Q: A loop glutamate on the target, a dinitrogenase iron-molybdenum cofactor biosynthesis protein, faces the framework of this nanobody. What holds it?

The target sequence: MRIAIPIMQDNEEAEISPHFGRAPFFAIFDSETKEISFIKNTSEHFGGHGKPAEVIAEQKPDIVFALDMGSKAIAVFESYNIKVKTGECLTLKDVIDSKDMLDELESSCGH

The starting nanobody: DVQLQASGGGSVQAGGSLRLSCVASQNLSLDAILGWYRQVPGSQRERVALIHLGRTSYAGSVEGRFTISRDNAKNSIYLQMNNLKPEDSAVYYCRAFYLPEYWGQGTQVTVSS

A: Numbering sequentially along each chain, that is target Glu15, which hydrogen-bonds to binder Tyr37 and forms salt bridges with binder Arg47 and Arg95. Elsewhere, CDR2 covers target Leu90, while CDR1 and CDR3 meet target Pro18 and His19. All structures and outcomes here are predictions, so experiments might disagree.

Q: Would S57F, in CDR2, give me a better binder?

A: No, a far worse one is predicted. Binder Ser57 rests against target Leu90 and hydrogen-bonds to target Asp94. Phenylalanine cannot make that bond, and the variant has no reliable pose.

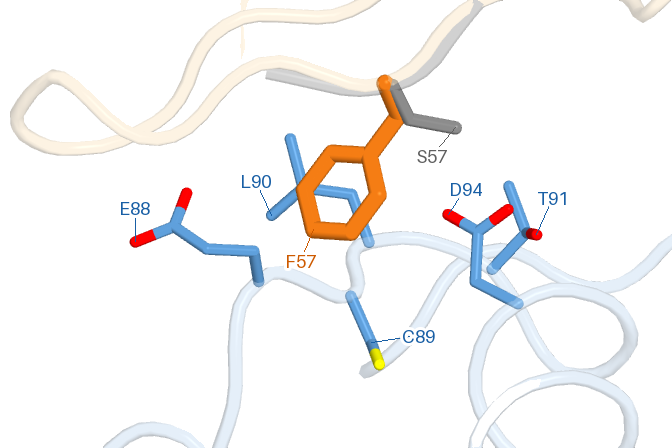
S57F overlaid on the parent pose near target Leu90 and Asp94, with the old side chain gray, the new orange and target residues blue. In every panel, a dashed line is a polar contact in that particular model; the text follows the consensus of the predictions, so the two can differ.

Q: How does S57Y rank against the parent sequence?

A: The parent is predicted to bind far more strongly. Despite the hydroxyl, the variant again lacks a dependable placement, suggesting that a ring fits poorly here.

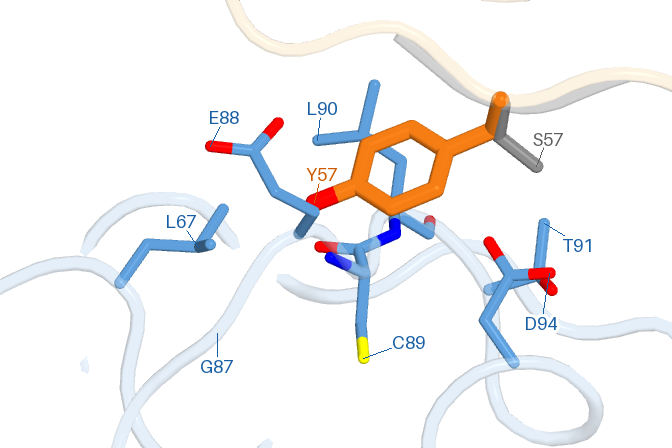
S57Y overlaid on the parent pose near target Leu67, Leu90 and Asp94.

Q: Does binding get worse or better with L99D, in CDR3?

A: Better, by prediction, so it joins the parent sequence. Neither side chain touches the target steadily, leaving the gain unexplained by contacts.

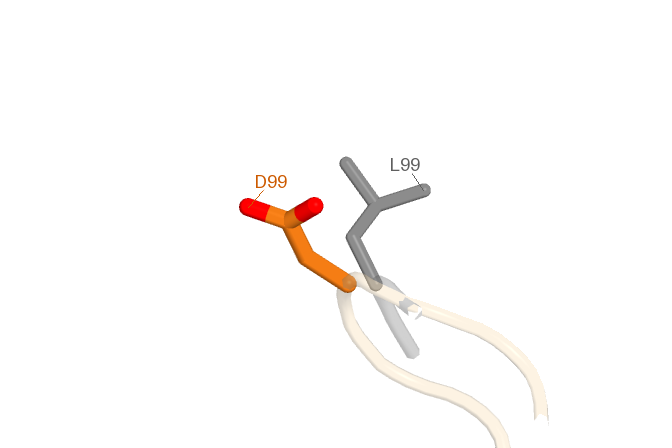
L99D, with no target residue close enough to draw.

Q: Does S57K push affinity up or down?

A: Down, as modelled. The lysine forms a salt bridge with target Asp94, but binder Arg55 loses its packing against target Leu67 and Leu90, binder Tyr98 leaves target Pro18, and binder Asp31 nears the like-charged target Asp68. Those costs may outweigh the bridge.

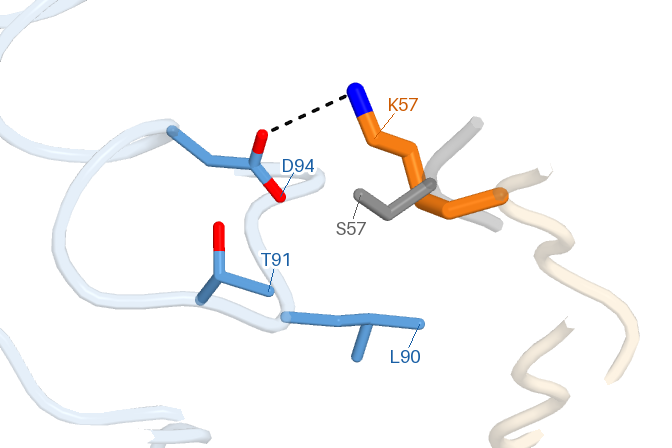
S57K beside target Leu90, Thr91 and Asp94.

Q: Would D31N, in CDR1, improve the binder?

A: No, an equivalent one is expected, and Asp31 stays. Its hydrogen bond to target His19 gives way to glancing contact with target Pro18 and Asp68, and binder Tyr98 loses a hydrogen bond to target Arg22, apparently at little net cost.

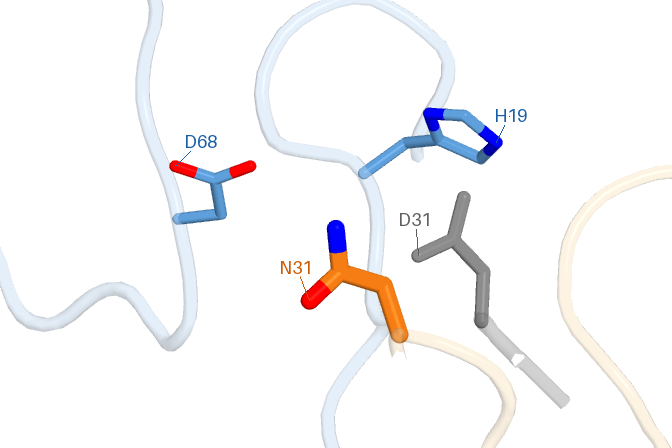
D31N beside target His19 and Asp68.

Q: Which binds more strongly, Y98D or the parent sequence?

A: The parent, by a wide predicted margin. In CDR3, Tyr98 lies against target Pro18 and His19 and hydrogen-bonds to target Arg22. Aspartate makes no lasting contact, probably because it lacks the ring's reach and surface.

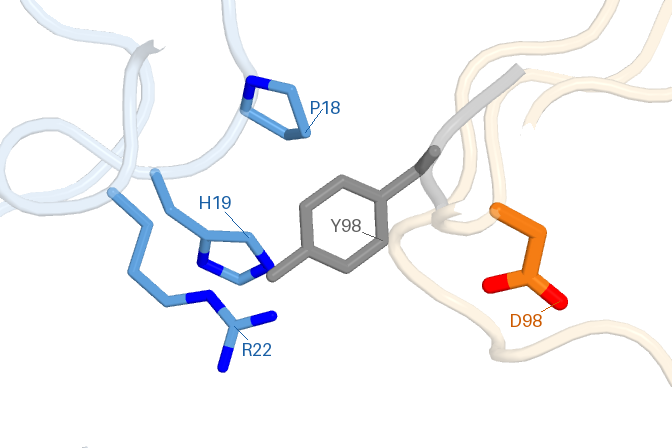
Y98D beside target Pro18, His19 and Arg22.

Q: Is binding worse or better with I33T/H52Y/R55Y/S57K?

A: Better in the model, and all four carry forward. In CDR2, Tyr52 extends beyond target Leu90 to Pro18 and Leu67. Binder Tyr55 gives up the arginine's hydrogen bonds but lies along target Leu67, Gly87, Glu88 and Leu90, while binder Lys57 pairs with target Asp94.

In CDR1, Thr33 only grazes target Pro18, where isoleucine packs, and Asp31 loses its bond to target His19 and approaches target Asp68. Binder Tyr98 lets go of target Pro18 and Arg22. Aromatic cover of the nonpolar patch may help, but this trial cannot credit any single substitution.

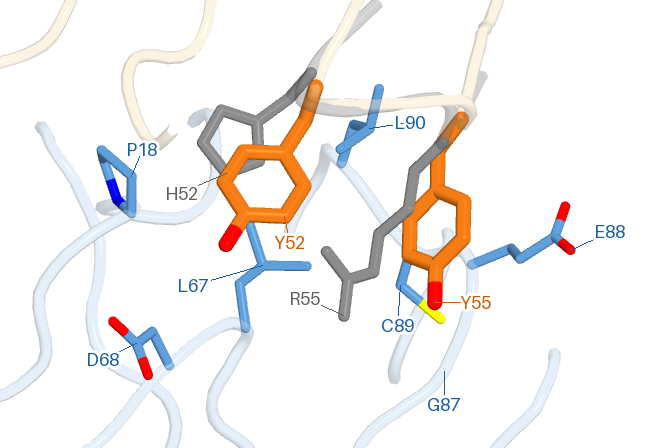
R55Y and H52Y beside target Pro18, Leu67, Glu88 and Leu90.

Q: Does D99M move affinity up or down?

A: Neither way, by prediction, so Asp99 stays. In this parent it forms a salt bridge with target Arg22, which methionine merely brushes. Binder Lys57 also trades its bridge to target Asp94 for a hydrogen bond to the target's Glu88 backbone.

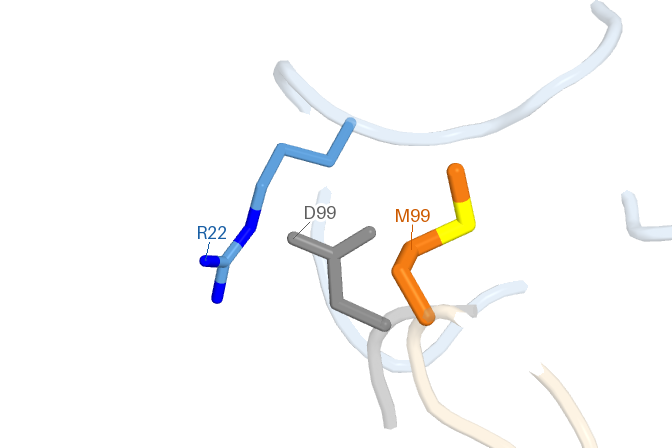
D99M beside target Arg22.

Q: Would ordering D99N get me a better binder?

A: No, a worse one is predicted. Neutral asparagine loses the salt bridge with target Arg22. Methionine loses it without penalty, though, so the bridge alone cannot explain this.

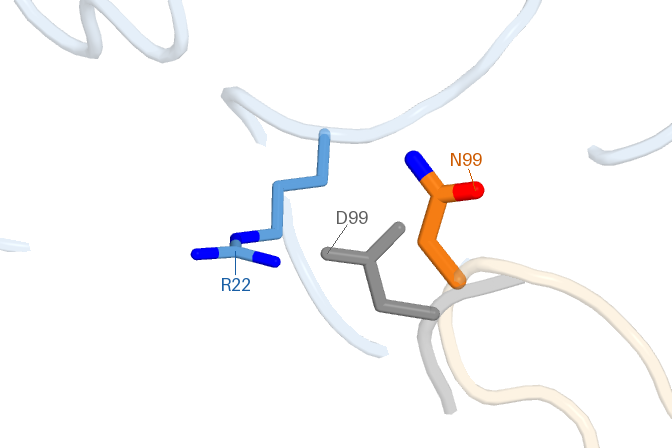
D99N beside target Arg22.

Q: Rank L50F, in CDR2, against the parent sequence.

A: The parent is computed to be much stronger. Binder Leu50 sits against target Glu15 and Leu90, and the variant finds no convincing pose. A ring plausibly overfills that space.

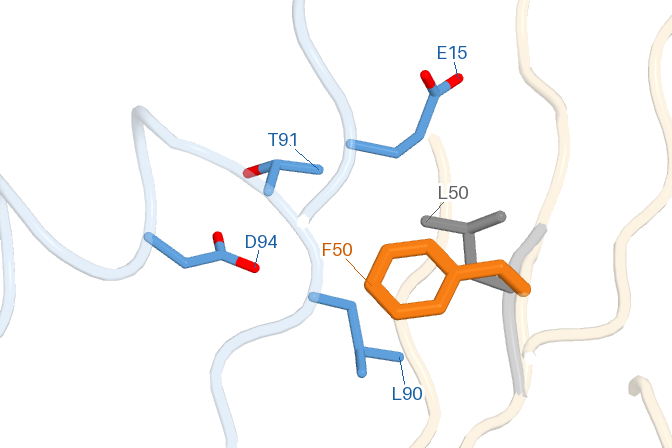
L50F overlaid on the parent pose near target Glu15 and Leu90.

Q: Does G54K, also in CDR2, make binding worse or better?

A: Better, the predictions say, and it is kept. Neither residue holds a target contact, although binder Lys57 shifts from target Leu90 to Thr91. Added positive charge might suit this acidic site, but the contacts do not establish why.

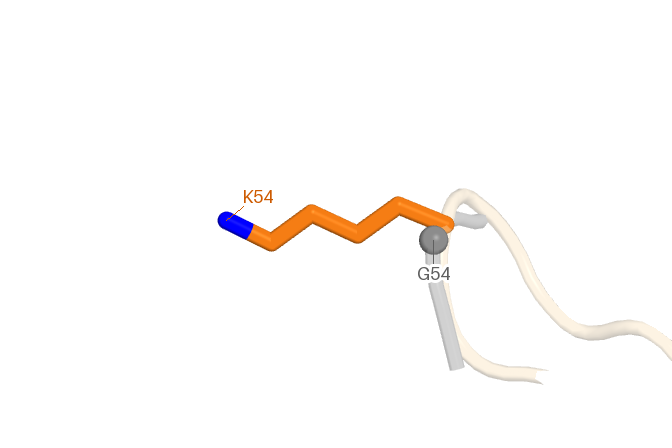
G54K, with no target residue near enough to draw.

Q: Which way does A32S, in CDR1, push affinity?

A: In neither direction, as modelled, so Ala32 remains. It has no stable target contact, and serine only skims target Pro18 and His19, while binder Tyr98 loses its contact with that histidine.

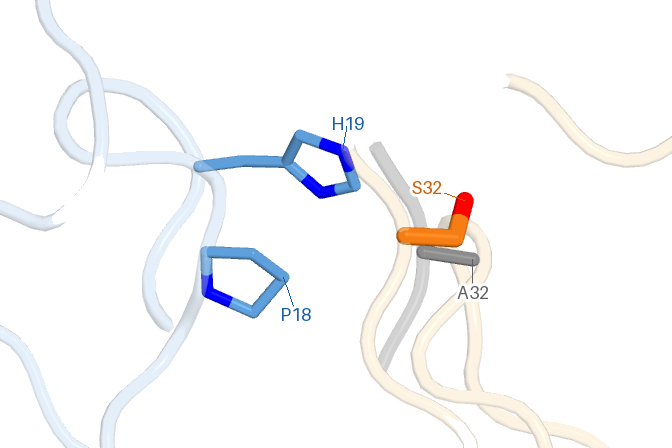
A32S beside target Pro18 and His19.

Q: Would Y55K make a better binder?

A: No, it is expected to be worse. Lysine hydrogen-bonds to the target's Gly87 backbone and still touches Glu88 and Leu90, but loses target Leu67. Binder Lys57 also loses its salt bridge with target Asp94. Either loss could contribute.

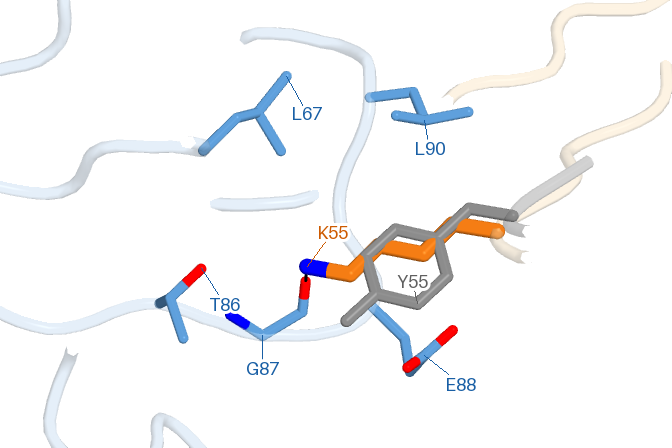
Y55K beside target Leu67, Gly87, Glu88 and Leu90.

Q: Which is stronger, Y52H or the parent sequence?

A: Neither; they are predicted to be equivalent, and Tyr52 stays. Histidine keeps target Leu67 and Leu90 but misses target Pro18, so that contact seems dispensable.

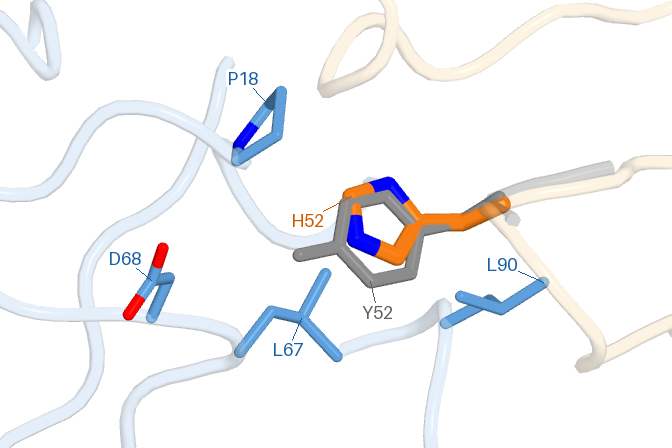
Y52H beside target Pro18, Leu67 and Leu90.

Q: Does binding worsen or improve with T33V/L50I/Y55V/R95G?

A: It is predicted to worsen greatly, with no trustworthy pose. Glycine removes the CDR3 salt bridge to target Glu15, valine shrinks the side chain covering target Leu67, and isoleucine reshapes the one against target Leu90. Binder Thr33 has little contact to lose, but the trial isolates no culprit.

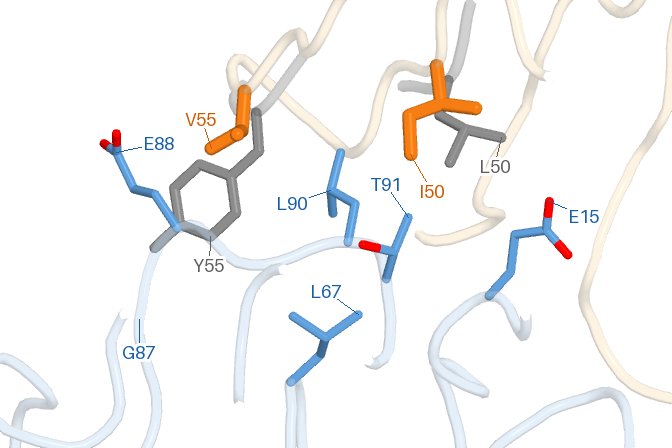
Y55V and L50I beside target Glu15, Leu67 and Leu90.

Q: On the current parent sequence, does D31N send affinity up or down?

A: Up, by prediction, and it carries forward. Binder Asp31 now sits near the negative target Asp68 without its hydrogen bond to target His19. Asparagine, touching only lightly, probably relieves repulsion. In the earlier trial there is a bond to sacrifice, which may explain the difference.

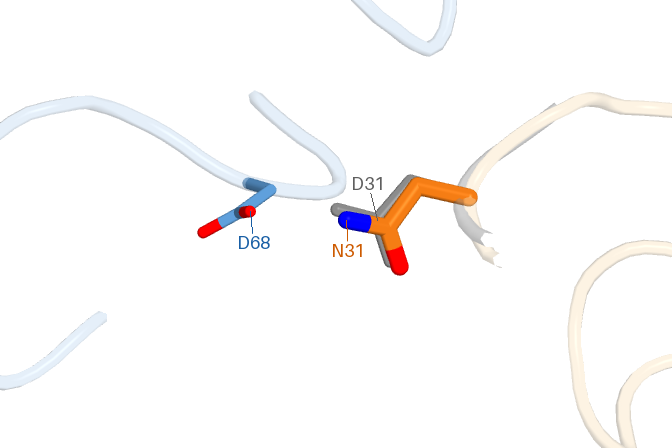
D31N beside target Asp68.

Q: Would K57F give a better binder?

A: No, a much worse one is predicted, without a credible pose. Binder Lys57 leans on target Thr91 and pairs with target Asp94. Phenylalanine presumably crowds the spot while offering that acid no partner.

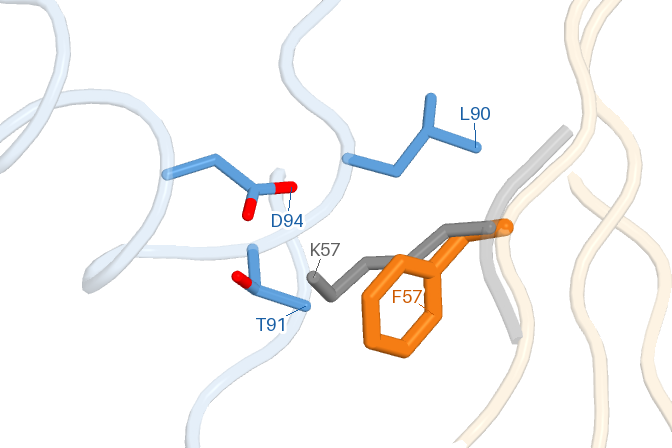
K57F overlaid on the parent pose near target Leu90, Thr91 and Asp94.

Q: How does Y98F rank against the parent sequence?

A: They look equivalent in the model, so Tyr98 stays. Both rings rest on target Pro18 and His19, suggesting that the hydroxyl adds little.

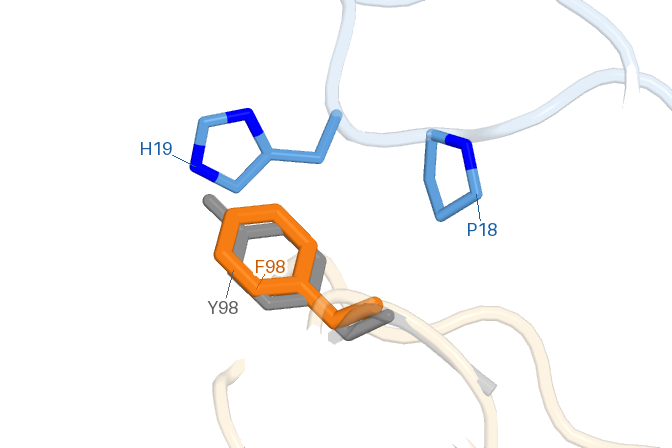
Y98F beside target Pro18 and His19.

Q: Which design comes out best overall?

A: The one carrying D31N/I33T/H52Y/G54K/R55Y/S57K/L99D. It is predicted to bind far better than the start, with a confidently modelled interface.

Its sequence: DVQLQASGGGSVQAGGSLRLSCVASQNLSLNATLGWYRQVPGSQRERVALIYLKYTKYAGSVEGRFTISRDNAKNSIYLQMNNLKPEDSAVYYCRAFYDPEYWGQGTQVTVSS

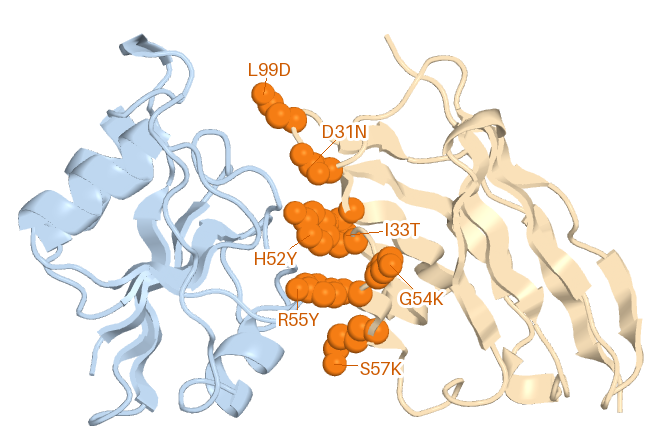
The final complex, with the target pale blue, the binder pale orange and side chains that differ from the start as orange spheres.

Q: What does this target want from a binder?

A: The predictions favor keeping binder Tyr37, Arg47 and Arg95 as polar and positive partners for target Glu15, though none is tested alone. Over target Leu67 and Leu90, they favor CDR2 with leucine at 50, tyrosine or histidine at 52 and tyrosine at 55. Target Pro18 and His19 suit an aromatic ring at binder position 98, alongside binder Phe97.

Binder position 57 does best as a polar partner for target Asp94: serine, or lysine together with its accompanying substitutions. Lysine at 54 is favored without direct contact, and aspartate at 99 pairs with target Arg22, although methionine does as well. The changes to avoid are aromatic rings at 57, phenylalanine at 50, lysine at 55, aspartate at 98, asparagine at 99 and an unpartnered acid at 31 near target Asp68.